The surface this binder covers is built mostly of beta strands, bordered by loops and a short helical stretch, and it displays aromatic rings interspersed with acidic side chains. It belongs to our target, a HAF family extracellular repeat protein from Paraburkholderia. The binder is a nanobody, which meets it with its CDR loops and some framework residues. All the structures and outcomes here are computed, not measured, so real binding may differ.

Target sequence: MKRANDARFPGDGGTYVFLVAILGPDSDAPVSAEAYSLGNDGQAAGTTFVNYEGQSWPVGAQWLNGALTSTLPPPNHTTFWGIKDGLVAVGSMTTNNYTTESAIVVDTGSVTDLSALVGPNSWAADVNDQGLVCGGSTNGEGFLYSVPANRLVTTVSTLNLAAACTL

Starting binder: QVQLQESGGGLVQAGGSLRLSCAASGSTSGVREYGWYRQAPGKEREFVAGIFRRYPEPYADSVKGRFTISRDNDTVYLQMNSLKPEDTAVYYCAARSFNRSTIVSPYLYWGQGTQVTVSS

Backbone model:
Amino acid sequence: MKRANDARFPGDGGTYVFLVAILGPDSDAPVSAEAYSLGNDGQAAGTTFVNYEGQSWPVGAQWLNGALTSTLPPPNHTTFWGIKDGLVAVGSMTTNNYTTESAIVVDTGSVTDLSALVGPNSWAADVNDQGLVCGGSTNGEGFLYSVPANRLVTTVSTLNLAAACTL
Amino acid sequence: QVQLQESGGGLVQAGGSLRLSCAASGSTSGVREYGWYRQAPGKEREFVAGIFRRYPEPYADSVKGRFTISRDNDTVYLQMNSLKPEDTAVYYCAARSFNRSTIVSPYLYWGQGTQVTVSS
Repeated sequence: MKRANDARFPGDGGTYVFLVAILGPDSDAPVSAEAYSLGNDGQAAGTTFVNYEGQSWPVGAQWLNGALTSTLPPPNHTTFWGIKDGLVAVGSMTTNNYTTESAIVVDTGSVTDLSALVGPNSWAADVNDQGLVCGGSTNGEGFLYSVPANRLVTTVSTLNLAAACTL
Repeated sequence: QVQLQESGGGLVQAGGSLRLSCAASGSTSGVREYGWYRQAPGKEREFVAGIFRRYPEPYADSVKGRFTISRDNDTVYLQMNSLKPEDTAVYYCAARSFNRSTIVSPYLYWGQGTQVTVSS
């Protein structure tokens, strides 16, 4: 799995943050944005805010060399936790009127909700250069999902997300 | 690993105000987002307001302009003004945590809830 601390945005072993202003036309004030993952070519992914129906909405976002390149649409709250490249990013999306969240994979603009495969209250934590996605759930199960195969590879019945994310 | 305790609920007449508090404890250094939700009898739990770090998120349409979310360290507040009978519900605090270890682990934690009753 790619590490968040191997580029311009060093972390403490897996996490980094940079803050950007929202670039949307409807915002008069800067808002916080956070990148949680760095790809190989200056790609970054995380959360930013967009204007939707007169309010700032937290959405999954991608940057290239510090410039915002993509956001997921409202009204779900979304976050990217991992990024492979400019085509593939993974994370979580709120569901059930913001009471639960689902693991998601975005591949070339298409969003796949993994909750039917891995259960509710889940998230995709990272994705590697082969498109293998690791993630977990609030009940402690880990999973591996393959983007190119478009299927669940395995679940880890033990409550160890770290083991799922080292492959 | 995050515990949330709501307080400040009670009985209030329509047009009145209440301020709810949510005290977070435990492994709170990873919490990036707090929220307030509510559930009226016989209805589904609904989002009310959220705060990402120090920035308020969009309010539910039904409370926009009347409710204000704020945060001071590990305490989150919901100021509720111009209360209406339809605001009667159990109000829940929620937290989304973010683990700064080698693996991101976003969890959504819930408090036990506090009752708000608005009489006419």

Residues are numbered sequentially along each chain, not by an antibody scheme. We compare each mutant with the baseline, the best design so far.

How should the R100K mutant rank against the starting baseline?

Prediction: About level. In the binder's CDR3, Arg100 only grazes target Thr15, whereas lysine forms a salt bridge with target Asp126. The positive charge is preserved and finds a partner, yet the new pairing brings no clear advantage. We keep arginine.

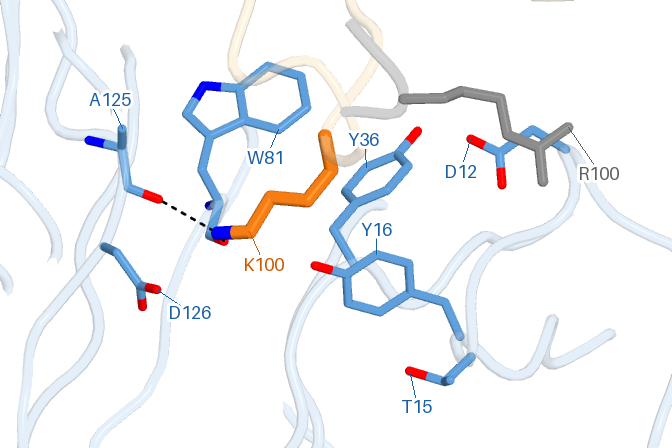
R100K, with the old side chain gray, the new one orange, and target residues including Thr15 and Asp126 blue. Throughout, dashed lines are the polar contacts of just the one model drawn; only those that persist from model to model count as bonds in the text.

Is the mutant carrying R32K and Y59L expected to be a better binder than the baseline?

Prediction: No, a poorer one. Arg32 in CDR1 lightly touches target Glu34, and Tyr59 in CDR2 brushes target Gln55. The mutant cannot be placed on the target with confidence, and such faint original contacts do not explain the decline. Neither substitution stays.

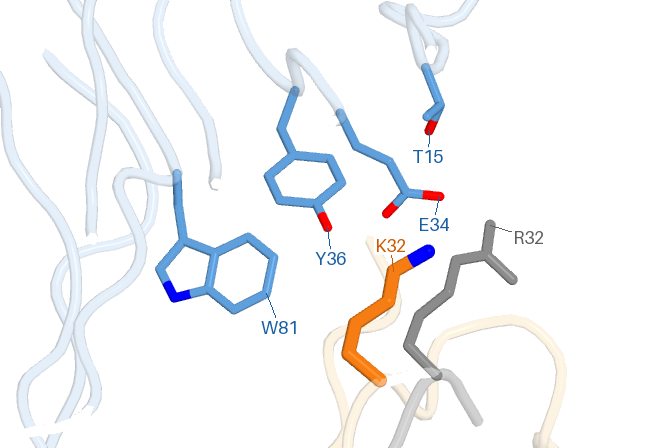
R32K beside target Thr15, Glu34, Tyr36 and Trp81.

What happens to predicted affinity when Y59A and R100P are introduced?

Prediction: It falls. Binder Tyr59 and Arg100 make only marginal contact, with target Gln55 and Thr15 respectively, and the mutant has no reliable pose. Proline may constrain CDR3 awkwardly. Both mutants lacking Tyr59 fare worse, which could mean its ring matters, but neither tests that alone.

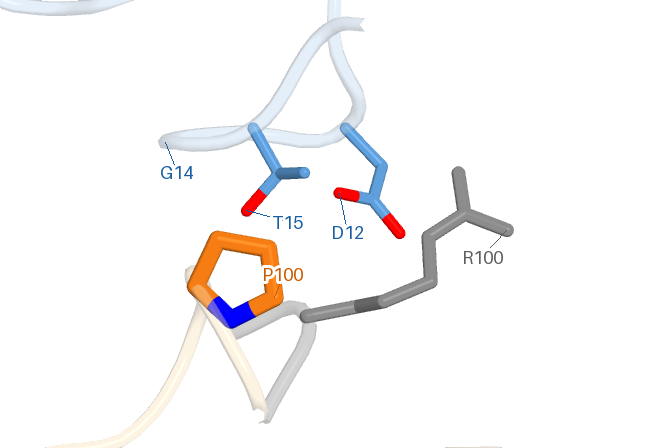
R100P laid onto the baseline's pose, near target Asp12, Gly14 and Thr15.

Would you label R53G with E57M a gain, a loss or neutral for modelled binding?

Prediction: Neutral. In CDR2, Arg53 forms a salt bridge with target Glu34, while Glu57 rests against target Pro58 and His77. Glycine cannot keep that bridge, and methionine removes a negative charge. The mutant's placement is uncertain, so we cannot say why it holds level. The baseline stands.

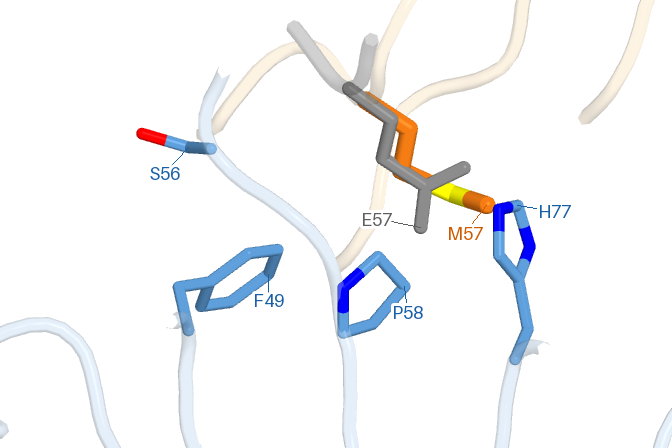
E57M among target Phe49, Ser56, Pro58 and His77.

Is computed binding better after R53Y and P106E, or not?

Prediction: No, it is worse. The bridge from binder Arg53 to target Glu34 is again given up, along with CDR3's Pro106, which lies against target Trp81 and Trp123. A charged glutamate plausibly suits those rings less than proline does, but with two substitutions and no trustworthy pose, that remains an inference.

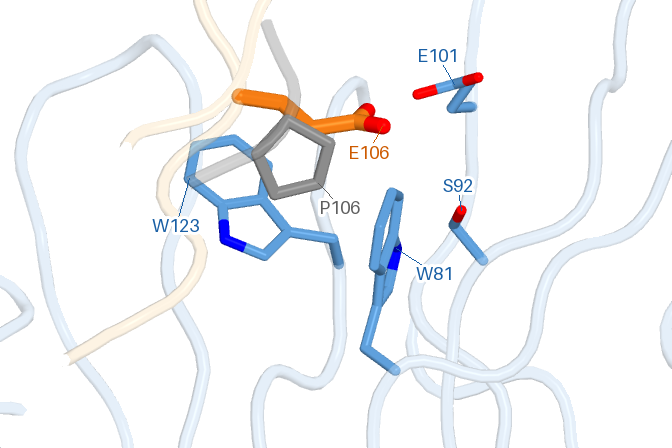
P106E with target Trp81, Ser92, Glu101 and Trp123.

Should we expect V104F with L108Q to keep, gain or lose binding?

Prediction: Likely to lose it. Both sit in CDR3, where Val104 skims target Trp81, Trp123, Ala125 and Leu161, and Leu108 has no consistent target contact. Phenylalanine might crowd the site, or glutamine might unsettle the loop. No dependable pose emerges to distinguish these ideas, and the starting design remains our baseline.

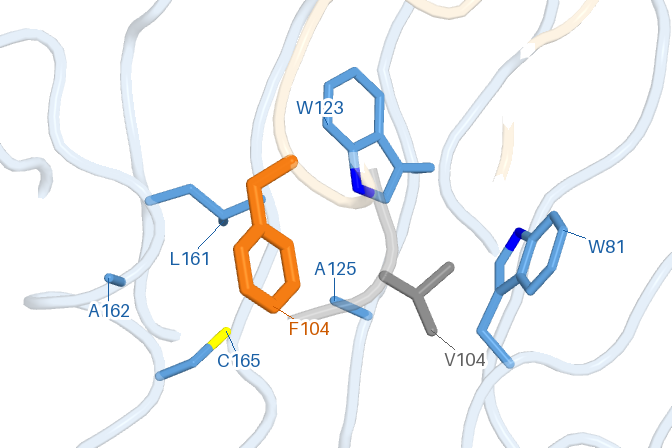
V104F superimposed on the baseline's pose, near target Trp81, Trp123, Ala125 and Leu161.

Where should R32Y rank against the baseline in predicted binding?

Prediction: Far above it. Arg32 in CDR1 scarcely reaches target Glu34, but tyrosine packs against target Trp81, suggesting that this tryptophan favors an aromatic neighbor. The pose shifts as well. Binder Tyr55 gains a hydrogen bond to target Ser32, binder Arg96 gains one to the backbone of target Tyr98, and binder Phe98 meets target Ala125, although binder Pro106 leaves target Trp81. One substitution can thus reorganize contacts across all three CDRs. R32Y enters the baseline.

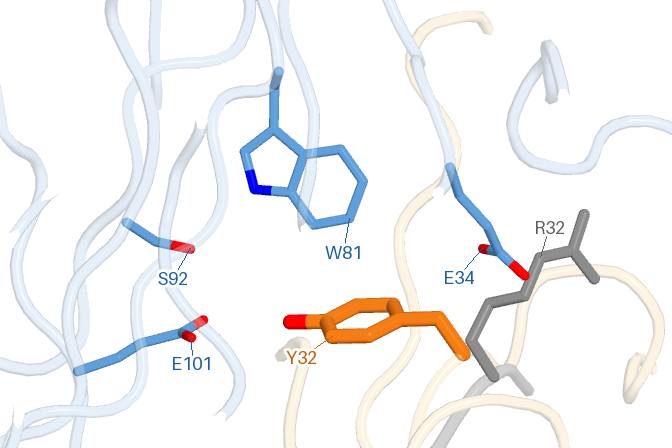
R32Y alongside target Glu34, Trp81, Ser92 and Glu101.

Do Y32R and Y107R together make a better predicted binder than this new baseline?

Prediction: No, a poorer one. Restoring Arg32 trades packing on target Trp81 for a salt bridge with target Glu34. In CDR3, Tyr107 contacts target Glu101 and Trp123, while arginine retains only the tryptophan. The pose moves, and CDR2 loses contacts with target Ser32, Phe49 and Pro58. This fits a preference for tyrosine at binder position 32, though Y107R may share the cost.

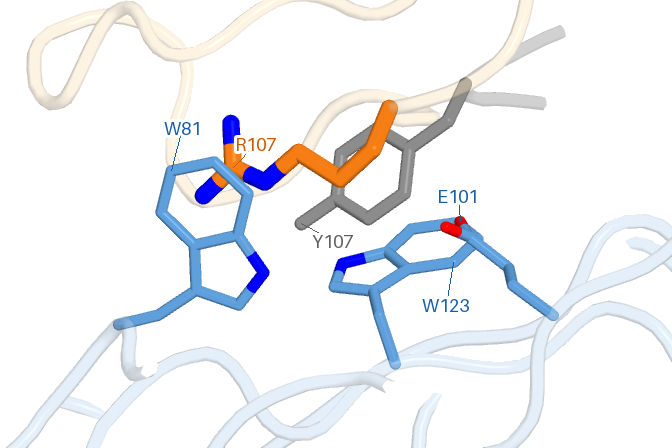
Y107R next to target Trp81, Glu101 and Trp123.

What does F98I do to computed affinity?

Prediction: Affinity falls. Phe98 in CDR3 spans target Trp81, Trp123 and Ala125, and its backbone hydrogen bonds to target Thr15. Of these partners, isoleucine keeps only Trp81. Other CDR3 residues gain packing in the shifted pose, but binder Arg100 loses its bonds to the target backbone at Trp81 and Ala125. Hydrophobicity alone seems insufficient here, and the broad, flat ring probably fits better. We keep phenylalanine.

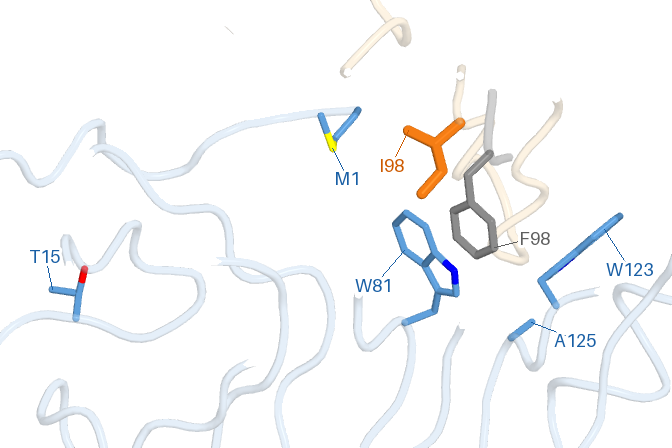
F98I with target Thr15, Trp81, Trp123 and Ala125.

Gain, loss or neutral: what do you expect for binding with E33D and S101A?

Prediction: A large loss. Glu33 in CDR1 just reaches target His77, and Ser101 in CDR3 grazes target Asn160 and Ala162. The substitutions merely shorten an acid and remove a hydroxyl, yet the mutant has no convincing pose. The old contacts do not account for so large an effect.

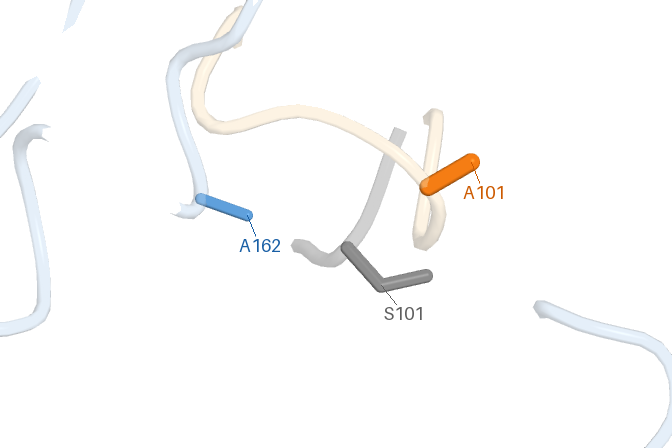
S101A overlaid on the baseline's pose, with target Ala162.

Does modelled binding improve after V104I and L108P?

Prediction: No, it worsens. In this baseline, binder Val104 packs against target Trp123 and Leu161, but isoleucine, though larger, only brushes the leucine. Binder Leu108's faint contact with target Thr99 disappears, as does binder Arg100's bond to the backbone of target Ala125. Either substitution could be disturbing the shape of CDR3, and both are dropped.

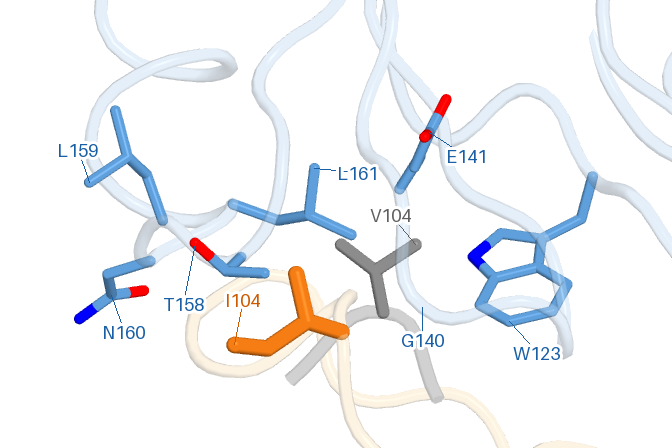
V104I near target Trp123, Gly140, Thr158 and Leu161.

Is the mutant with Y55R and S105D expected to keep, gain or lose binding?

Prediction: Likely to gain. Tyr55 in CDR2 hydrogen bonds to target Ser32 and leans on target Phe49. Arginine, with its long stem and polar tip, keeps the Phe49 contact and bonds to target Ser56 instead. CDR3's residue 105 hardly touches target Trp123 before or after. As the pose shifts, binder Glu33 gains a hydrogen bond to target His77. The contacts change more at position 55, but the credit belongs to the pair, and both are carried forward.

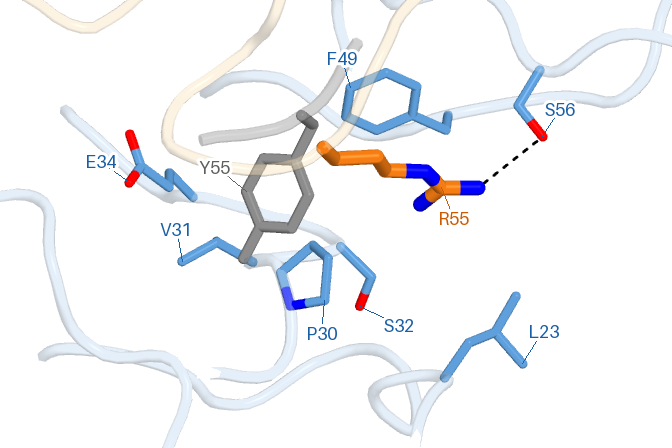
Y55R among target Ser32, Glu34, Phe49 and Ser56.

How would you rank R96L with R100L against the baseline?

Prediction: Far below it. These CDR3 arginines each do two jobs. Arg96 pairs with target Glu101 and hydrogen bonds to the backbone of target Tyr98, while Arg100 now pairs with target Asp126 and bonds to the target backbone at Tyr36 and Trp81. A leucine side chain can do neither job, and the mutant cannot be confidently placed. Losing these polar anchors is the likely cause, though we cannot divide the cost between them.

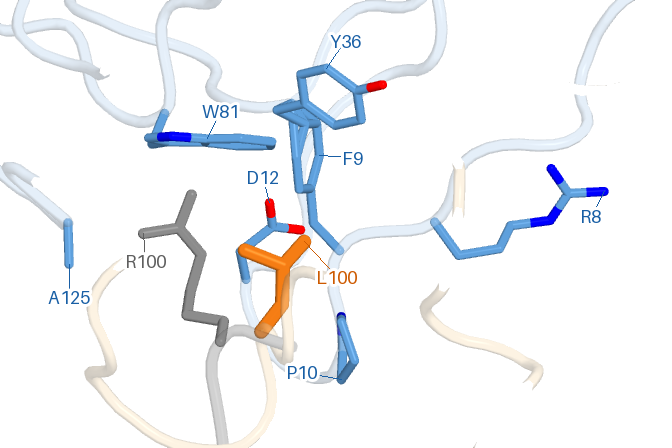
R100L laid onto the baseline's pose, near target Tyr36, Trp81 and Ala125.

What happens to predicted affinity with E57T and V104R?

Prediction: It rises. In CDR2, threonine keeps Glu57's contact with target Pro58 and adds target His77. In CDR3, arginine keeps Val104's packing on target Leu161, extends it to target Thr158, and hydrogen bonds to the backbone of target Gly140. Framework Phe47 also picks up target Asn97. Arginine may suit this spot because it offers a polar tip that phenylalanine and isoleucine lack, but none of the three is tested alone. Both substitutions join the baseline.

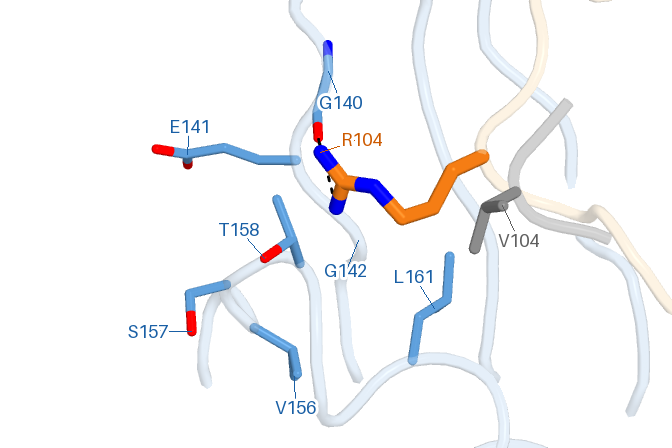
V104R with target Gly140, Glu141, Thr158 and Leu161.

Which label fits the computed binding of S101G with T102A: gain, loss or neutral?

Prediction: Loss, and a large one. Neither CDR3 position holds a lasting target contact, before or after. Yet neighboring Arg100 loses its bonds to the target backbone at Trp81 and Ala125, and binder Phe47 leaves target Asn97. Perhaps the serine and threonine shape the loop that presents Arg100. We retain both.

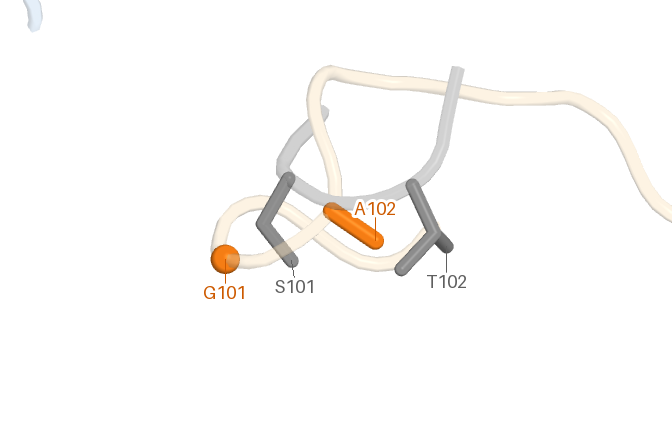
S101G and T102A, with no target residue close enough to be drawn.

Is predicted binding better after F52N and T57V, or not?

Prediction: No, it is far worse. Phe52 in CDR2 covers target Thr47, Phe49 and Pro58, and the smaller, polar asparagine reaches only Phe49. Valine preserves Thr57's packing on target Pro58 and His77. Elsewhere, hydrogen bonds to target His77 and Ala125 disappear, although one to target Gln55 returns. The missing ring is the likelier cause, but the pair does not isolate it.

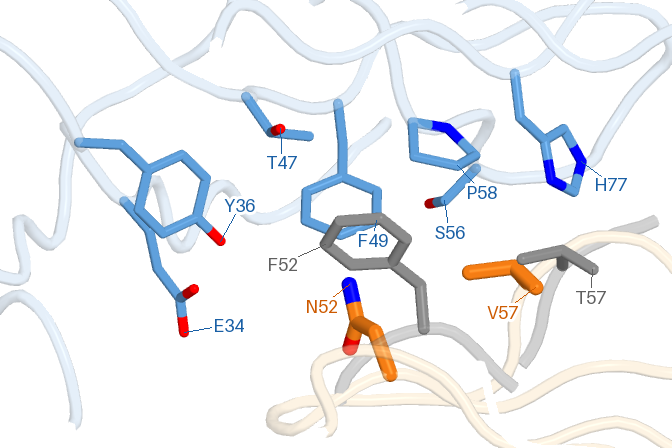
F52N and T57V beside target Thr47, Phe49, Pro58 and His77.

The best design overall therefore carries R32Y, Y55R, E57T, V104R and S105D. It ranks far above the starting nanobody, and its interface is predicted with confidence.

Final binder: QVQLQESGGGLVQAGGSLRLSCAASGSTSGVYEYGWYRQAPGKEREFVAGIFRRRPTPYADSVKGRFTISRDNDTVYLQMNSLKPEDTAVYYCAARSFNRSTIRDPYLYWGQGTQVTVSS

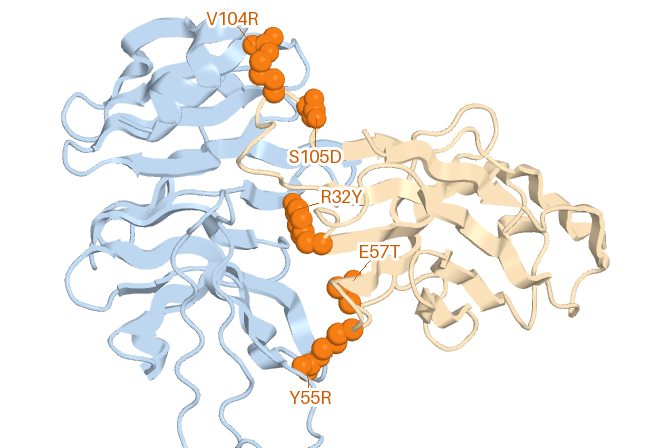
The whole final complex, with the target pale blue, the binder pale orange, and side chains that differ from the start as orange spheres.

What, then, does this target want? The predictions favor aromatic rings against its aromatic patches: binder Tyr32, Phe98 and Tyr107 around target Trp81, and binder Phe52 against target Phe49. Single substitutions support Tyr32 and Phe98 directly. The predictions also favor arginines at binder positions 96 and 100, which pair with target Glu101 and Asp126 while bonding to the target backbone. On the evidence of paired substitutions, they favor arginines at 55 and 104, which combine packing with a hydrogen bond, and threonine at 57. Framework Tyr37 and Phe47 add contacts around target Tyr98, while binder Glu33 and Arg53 engage target His77 and Glu34.

The predictions argue against replacing those rings with smaller or charged side chains, or the arginines at 96 and 100 with nonpolar ones. They also counsel caution with new prolines in CDR3 and with binder positions 59, 101, 102 and 108, where every mutant tried fares worse, always as part of a pair. A residue that scarcely meets the target may still be holding its neighbors in place.